Minibinder mutants against a thioesterase domain-containing protein

The target was a thioesterase domain-containing protein with this sequence: MSEHAQPQRAAPHVRADYPRLLPMTTRLRDIDVYGHMNNVVYNEYFDTAVNQTLVELGVLDLEKSDVIGLVVHSQTSYFRPVSFPDRVVLGLRVGRLGRTSVTYEFALFRGDDDSAAAQGSYTHAYVDRASSRPVELPPALRRALEPLVRASA

The starting design was an 86-residue minibinder: SIFRLDPEDQHLLRSPEFRLFLEAAEREAYENGTVEQARRMTSRQIRREFRRYFGRFIREFLEQDGDDALGLTPAELANLKAELAQ

Modelled complex:
Amino acid sequence: MSEHAQPQRAAPHVRADYPRLLPMTTRLRDIDVYGHMNNVVYNEYFDTAVNQTLVELGVLDLEKSDVIGLVVHSQTSYFRPVSFPDRVVLGLRVGRLGRTSVTYEFALFRGDDDSAAAQGSYTHAYVDRASSRPVELPPALRRALEPLVRASA
Amino acid sequence: SIFRLDPEDQHLLRSPEFRLFLEAAEREAYENGTVEQARRMTSRQIRREFRRYFGRFIREFLEQDGDDALGLTPAELANLKAELAQ
């Protein structure tokens, strides 16, 4: 006999789940009146990590002027507060390489914690700028992102 | 740009989605002879038109490329579609 298992809520990821770990700077001006980092700051960290990774992989120019990535979906789960002057590290991986889209997955780790304080995903859809029509990922971008794709469970 | 944003909305110019919207809207205004109407839009009106534009863009994207084009789970896709229903 089996009890139907409830879908697991996403548990906090650990640092080993991520092939890229990027240090980020916390700033006092980013802290709300309750002593916690504003949620909008997490989005800035995620955007920075993606763009820095694309630059390091040499593929950011493929998204200039003619083809652009648009954020069409994002979500974030928050497990523990982050504050100034916490040391933080952002983990970045690719959750899915679609035909015309990439879903990035991220987690923010504070201090010496191995468990994420926040984590989520960010989906870029790629479009031709002039027509606003969907385009397939440029082959060079797809190849550069392949090593970052998360391992299957 | 022919569109004027209040100071509190200037941060929207950092959004690629918003910039694409403004480029398309400006191009259309020149082509249709509606530049003066565009110049008179308030920031609130511009934000409202952007929301409509972006919602239509996402719906068209899904219709053209299918539900799996964005790599979303069924639950994520259902949530997105609910958000796009106005």

All structures and binding outcomes described here were computed rather than measured.

With Ala69Arg/Leu80Glu in place, the binder was predicted to underperform the starting design, which remained the parent. Ala69, in a binder loop, had made a backbone hydrogen bond to target Ser101, while Leu80 in helix 5 had only grazed target Val72. The mutant could not be placed reliably on the target, so its contacts were unknown. Crowding by the long arginine and the new charge at position 80 were both possible causes.

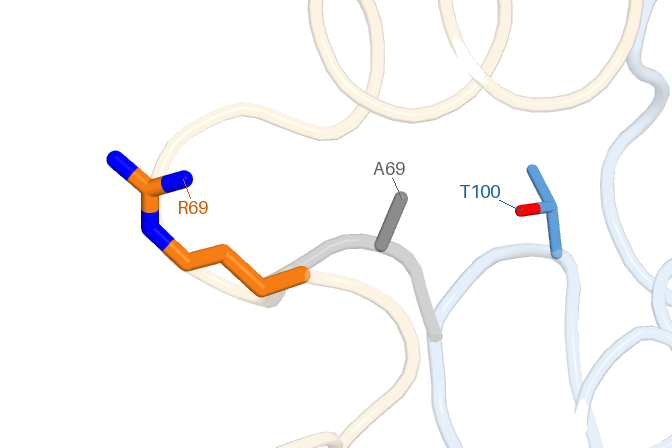
Ala69Arg near target Thr100, with the mutant laid onto the parent's pose, the old side chain in gray, the new one in orange and the target in blue. Here and below, any dashes link polar atoms that lie close in one sampled model; the description keeps to bonds found in a majority of the models.

Arg27Ile was evaluated for its effect on binding, and the prediction was neutral. Arg27 in helix 2 had lain just within reach of target Ala130, and isoleucine made no lasting contact, although binder Phe61 picked up packing against target Val127. The arginine seemed to have contributed little, and the parent was kept.

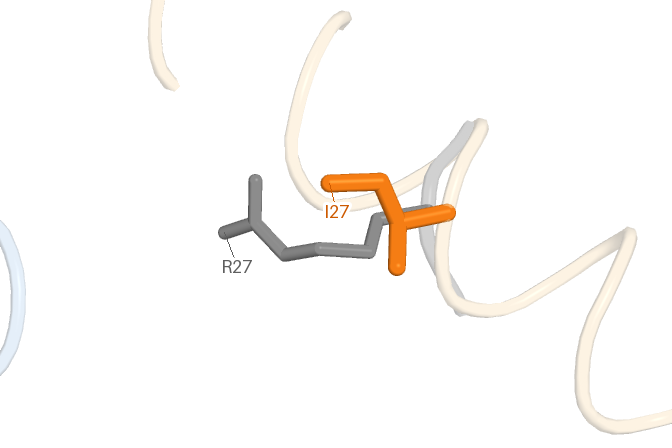
Arg27Ile, with the parent laid onto the mutant's pose and no target residue close enough to draw.

Ala69Tyr/Leu80Gly seemed to diminish predicted affinity and was dropped. No dependable bound structure emerged, leaving the fate of the loop's hydrogen bond to target Ser101 unknown. A bulky ring may have fitted poorly where alanine had been, or glycine may have destabilized helix 5, but the two effects could not be separated.

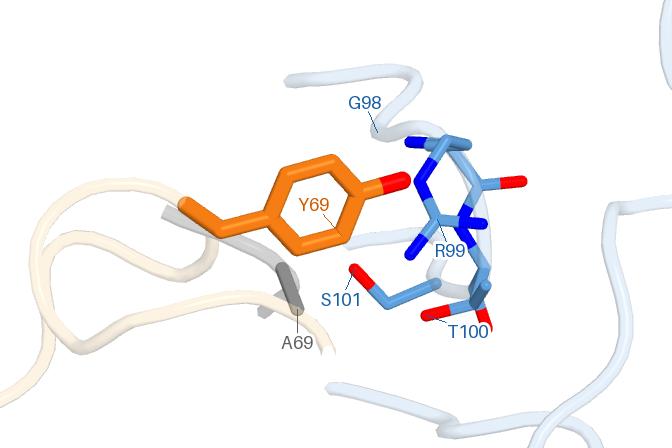
Ala69Tyr laid onto the parent's pose, beside target Gly98, Arg99, Thr100 and Ser101.

For Glu17Gln/Leu72Ile, binding was expected to be weaker than the parent's. Glu17 in helix 2 had rested against target Leu70 and Val71 and hydrogen-bonded to the Val71 backbone, while the binder's loop residue Leu72 had leaned on target His73. Both mutations were conservative, one removing a charge and the other moving a branch point, yet the mutant's position on the target became uncertain. Neither could be blamed individually, and neither was kept.

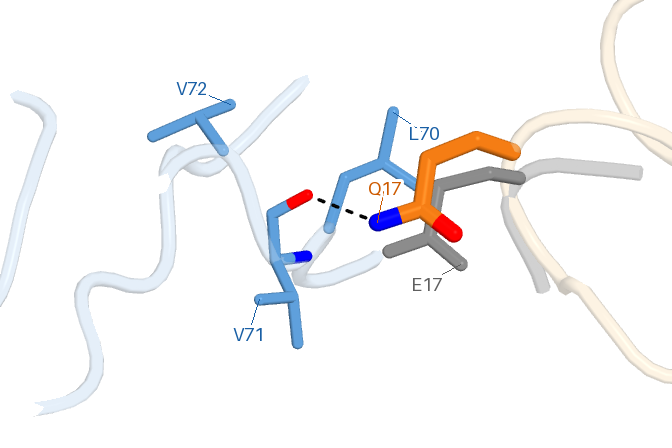
Glu17Gln beside target Leu70, Val71 and Val72.

In silico, the affinity of Phe54Tyr was on par with the parent's. Phe54 in helix 4 had packed against target Val72, whereas tyrosine hydrogen-bonded to the backbone of target Val71 and Val72. Exchanging nonpolar contact for polar bonds was apparently an even trade, perhaps because a hydroxyl must give up water to enter an interface. Phenylalanine stayed.

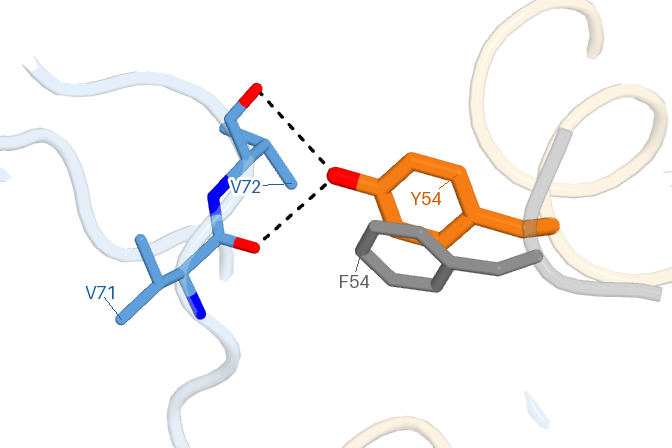
Phe54Tyr beside target Val71 and Val72.

With Pro16Ile in place, the binder appeared to match the parent in predicted binding. Pro16 in helix 2 had brushed target Gly69 and Leu70, and isoleucine made similarly faint contact with target Ile68 and Leu70. Binder Glu60 and Phe61 gained packing against target Pro134 and Val127, respectively, without evident benefit. The mutation was not carried forward.

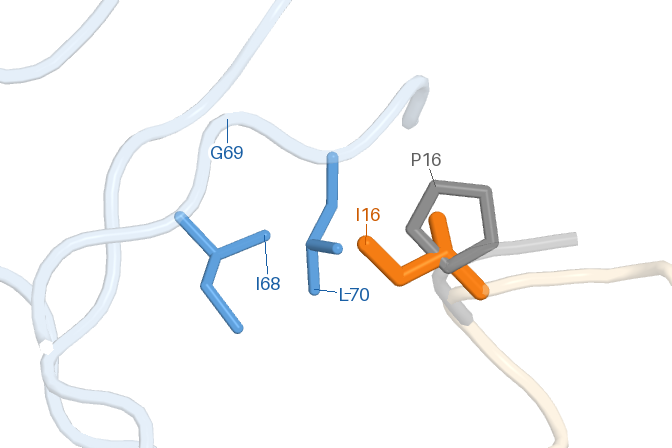
Pro16Ile near target Ile68, Gly69 and Leu70.

When Tyr53Phe was evaluated for binding, the computed call was favorable, and this mutant became the parent. Tyr53 in helix 4 had hydrogen-bonded to target Ser132. Phenylalanine packed against that same loop residue, and the binder shifted on the target. Binder Phe57 gained contact with target Ala125 and Pro134, and binder Glu60 also reached Pro134. In exchange, binder Phe61 left Pro134, the salt bridge from binder Asp65 to target Arg99 broke, and binder Ala69 lost its bond to target Ser101. Removing the hydroxyl may have freed helix 4 to settle more favorably against the target's nonpolar side chains.

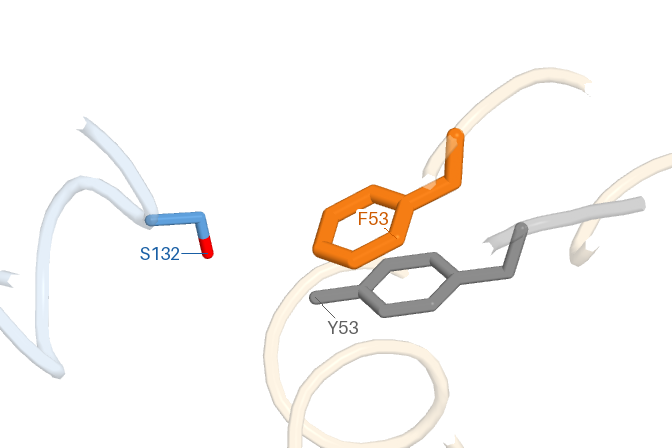
Tyr53Phe beside target Ser132.

Phe61Val/Leu77Glu seemed to lower modelled affinity, and the pair was set aside. Phe61 in helix 4 had covered target Val72, Ser101 and Ala125, while the smaller valine met Pro134 instead. Position 77 in helix 5 had no persistent target contact as either leucine or glutamate, and binder Leu70 gained contact with target Val72. The loss could have come from the changed packing or from an effect of glutamate on the binder's own fold.

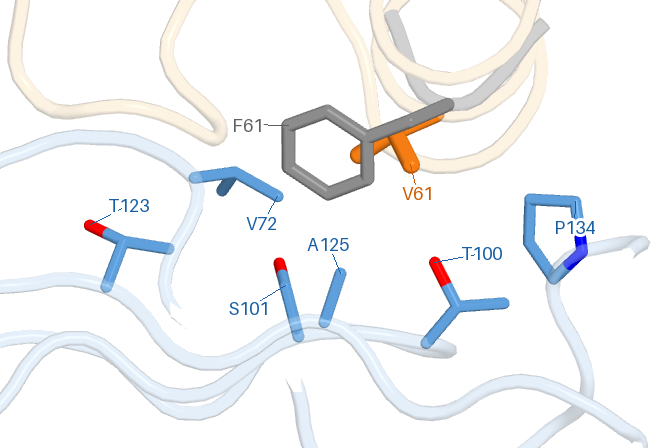
Phe61Val among target Val72, Thr100, Ser101, Thr123, Ala125 and Pro134.

For Ala69Gln, the expectation was weaker binding than the parent's, so alanine was retained. Ala69 had lightly touched target Arg96 and Thr103, and glutamine found no stable partner. Binder Phe57 lost its packing against target Ala125 and Pro134, binder Phe61 moved from target Val72 to Thr100 and Pro134, and binder Leu70 gained a backbone hydrogen bond to target Arg96. This single mutation suggested that a larger side chain at position 69 disturbed the seating of helix 4, a reading compatible with the earlier arginine and tyrosine mutants.

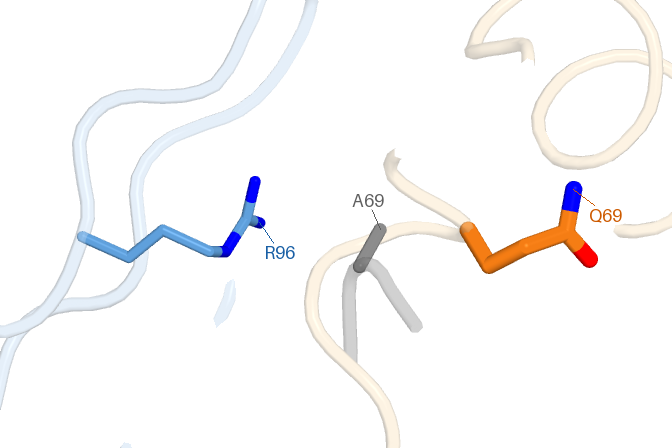
Ala69Gln near target Arg96.

In silico, the affinity of Phe57Ile/Phe61Val improved over the parent's, and both helix 4 mutations were carried forward. Phe57 had packed against target Val72, Ala125, Val127 and Pro134, whereas isoleucine only skimmed that region. Position 61 again exchanged target Val72, Ser101 and Ala125 for Pro134. Elsewhere, binder Leu20 gained packing against target Leu70, binder Gln64 bonded to the backbone of target Pro134, and binder Ala69 made a backbone hydrogen bond to target Thr103.

Two smaller side chains may have let neighboring parts of the binder approach more closely. Since Phe61Val had also been part of an unfavorable pair, its effect could not be judged apart from its partner, and neither mutation could take sole credit here.

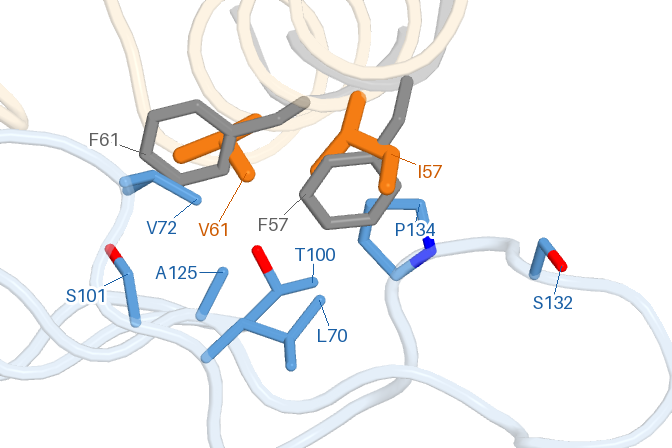
Phe57Ile/Phe61Val among target Leu70, Val72, Thr100, Ser101, Ala125, Ser132 and Pro134.

With Leu72Asp in place, the binder was predicted to fall short of the parent. The loop leucine had packed against target His73, and aspartate hydrogen-bonded to it instead, while binder Leu20 lost contact with target Leu70. The new bond probably did not repay the lost nonpolar contact and the cost of stripping water from a carboxylate. Leucine was kept.

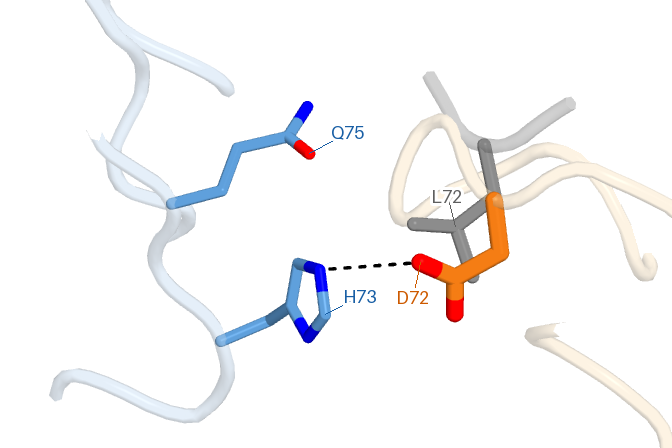
Leu72Asp beside target His73 and Gln75.

Leu20Phe was assessed for its effect on binding, and the prediction was favorable. Leu20 in helix 2 had contacted target Ile68, Leu70 and Arg129. Phenylalanine held those contacts and extended to Val127 and Ser132. Binder Glu17 and Phe54 also gained packing against target Val71 and Leu70, respectively, although the salt bridge from binder Glu23 to target Arg129 was lost. The broad ring likely covered this largely hydrophobic patch more fully than leucine had, and the mutant became the parent.

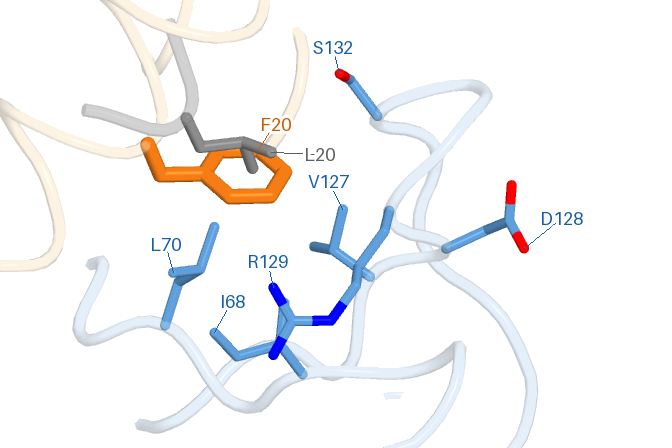
Leu20Phe among target Ile68, Leu70, Val127, Asp128, Arg129 and Ser132.

Arg27Gly/Ile58Tyr seemed to diminish predicted affinity sharply and was rejected. In this parent, Arg27 had hydrogen-bonded to the backbone of target Arg129, a contact glycine did not replace. Position 58 in helix 4 packed against target Val72 as either isoleucine or tyrosine. Farther along, binder Ala69 lost its bond to target Thr103, and binder Leu70 moved from target His73 and Thr123 to Val72. The larger tyrosine may have pushed the loop out of position, though glycine could also have weakened helix 2.

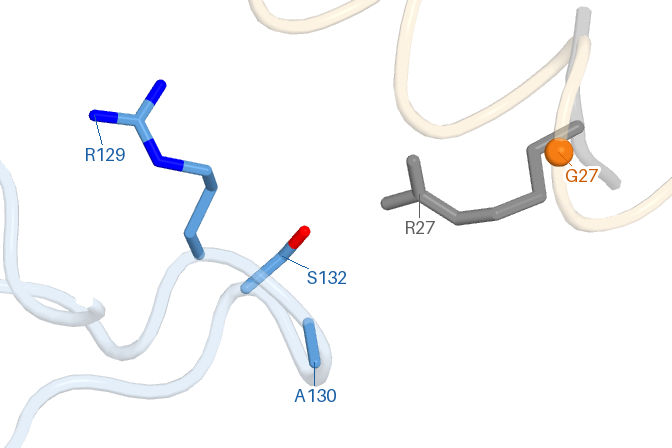
Arg27Gly near target Arg129, Ala130 and Ser132.

For Asp65Gln, binding was expected to be far weaker than the parent's. Asp65 in helix 4 had nestled against the target loop of Gly98, Arg99 and Thr100. It had hydrogen-bonded to the backbone of target Arg99, Thr100 and Ser101 and to the Thr100 and Ser101 side chains, and had made a backbone bond to target Arg96. Glutamine kept only packing against Arg99 and Thr100, and the adjacent binder loop rearranged its backbone bonds without making up the loss. A short, charged carboxylate apparently suited this cluster of backbone amides and hydroxyls in a way that a longer, neutral amide could not. Aspartate stayed.

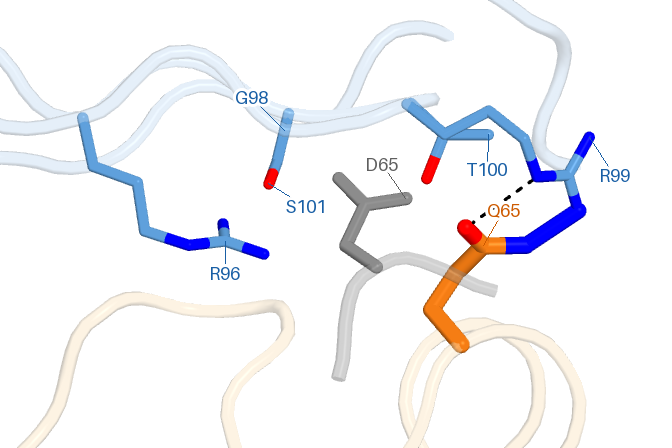
Asp65Gln beside target Arg96, Gly98, Arg99, Thr100 and Ser101.

The computed affinity of Asp68Gln was level with the parent's. Asp68 in the binder loop had formed a salt bridge with target Arg96, which glutamine scarcely reached. The bridge seemed to add little, as is common when water competes for both charges. The same substitution that had been so costly at position 65 was thus tolerated here, though it was not adopted.

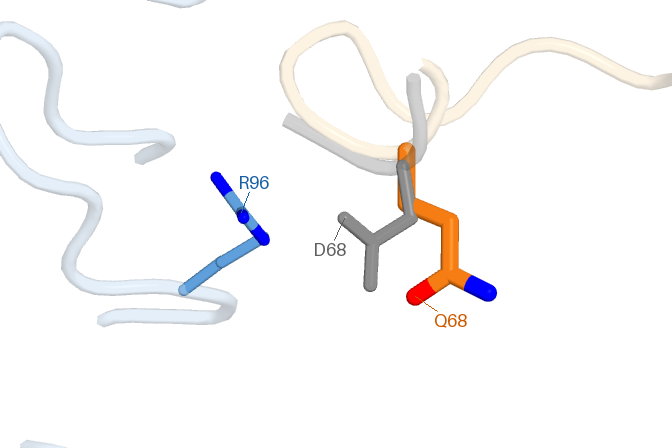
Asp68Gln beside target Arg96.

With Arg27Glu in place, the modelled binder appeared to match the parent, which was kept. The hydrogen bond to the backbone of target Arg129 disappeared, and glutamate formed no consistent contact of its own. Together with Arg27Ile, this suggested that the arginine was dispensable. The large drop with Arg27Gly/Ile58Tyr therefore more likely reflected the tyrosine or glycine's flexibility than the missing bond.

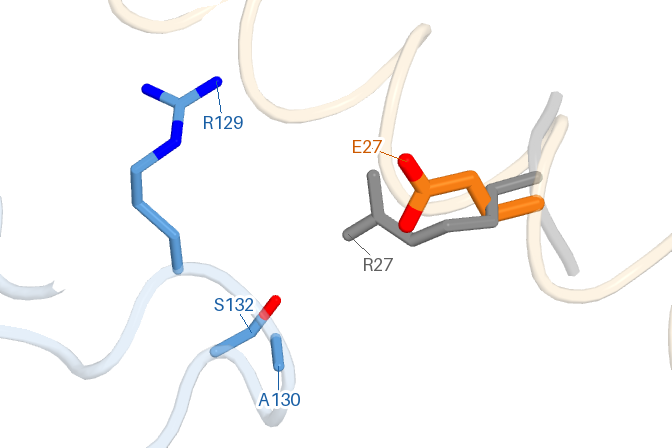
Arg27Glu near target Arg129, Ala130 and Ser132.

Glu17Trp/Glu76Thr was evaluated for binding, and the computed call was unfavorable. Tryptophan preserved the packing against target Leu70 and Val71 and the bond to the Val71 backbone, and it also reached Val72. In helix 5, threonine lost the faint contact that Glu76 had made with target Gln75. Binder Phe54 came away from target Leu70, and binder Leu70 traded target Thr123 for Val72. The large indole may have displaced neighboring packing, but its effect was not isolated. Neither mutation was kept.

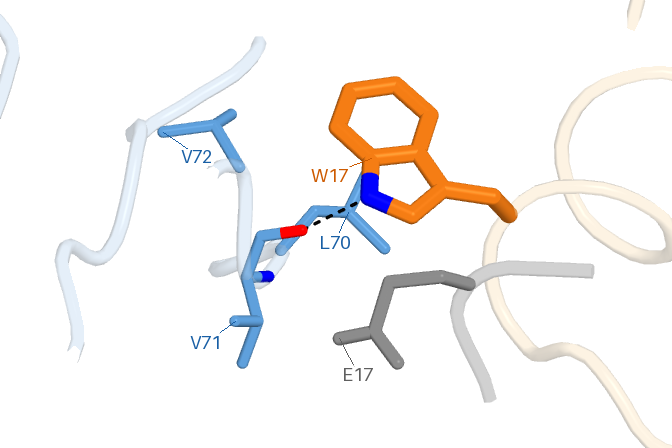
Glu17Trp beside target Leu70, Val71 and Val72.

The best design overall carried Leu20Phe/Tyr53Phe/Phe57Ile/Phe61Val. It was predicted to bind far better than the starting design, and its interface was modelled with confidence.

Its sequence was: SIFRLDPEDQHLLRSPEFRFFLEAAEREAYENGTVEQARRMTSRQIRREFRRFFGRIIREVLEQDGDDALGLTPAELANLKAELAQ

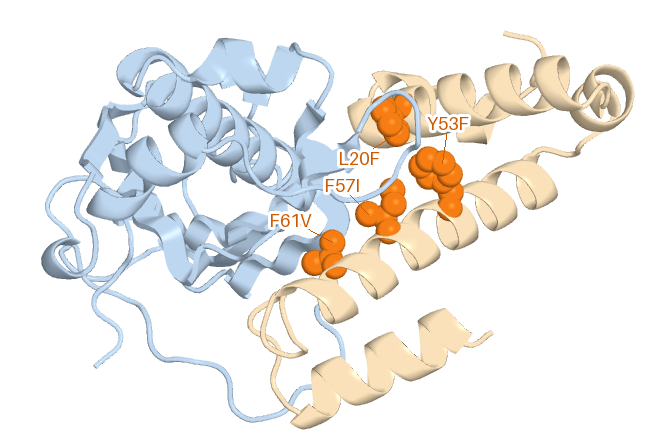
The final complex, with the target in pale blue, the binder in pale orange and the side chains of Leu20Phe, Tyr53Phe, Phe57Ile and Phe61Val as orange spheres.

The predictions favored a binder that combined hydrophobic cover of the target's strands with a closely fitted polar anchor. That anchor was aspartate at binder position 65, bonded to the target segment from Arg99 to Ser101. For the cover, they favored phenylalanine at position 20, over target Ile68, Leu70 and Val127, and phenylalanine rather than tyrosine at 53, against target Ser132. The smaller pair of binder Ile57 and Val61, facing target Val127 and Pro134, did better than two aromatic rings. Binder Phe54 and Ile58 covered target Val72, with tyrosine tolerated at 54. In the binder loop, the predictions favored a small alanine at 69 and a nonpolar leucine at 72, which joined binder Leu70 against target His73. Binder Glu17, bonded to the backbone of target Val71, seemed worth retaining, although it was changed only in pairs.

The predictions argued against glutamine at binder position 65, larger side chains at 69 and aspartate at 72. With less certainty, because the mutations came paired, they also argued against tyrosine at 58, glycine within the helices and glutamate in place of the helix 5 leucines. Positions 16, 27 and 68 tolerated the single mutations tried without gaining from them. Outside the Asp65 anchor, the predictions generally favored nonpolar side chains of a fitting size over an extra hydrogen bond or salt bridge.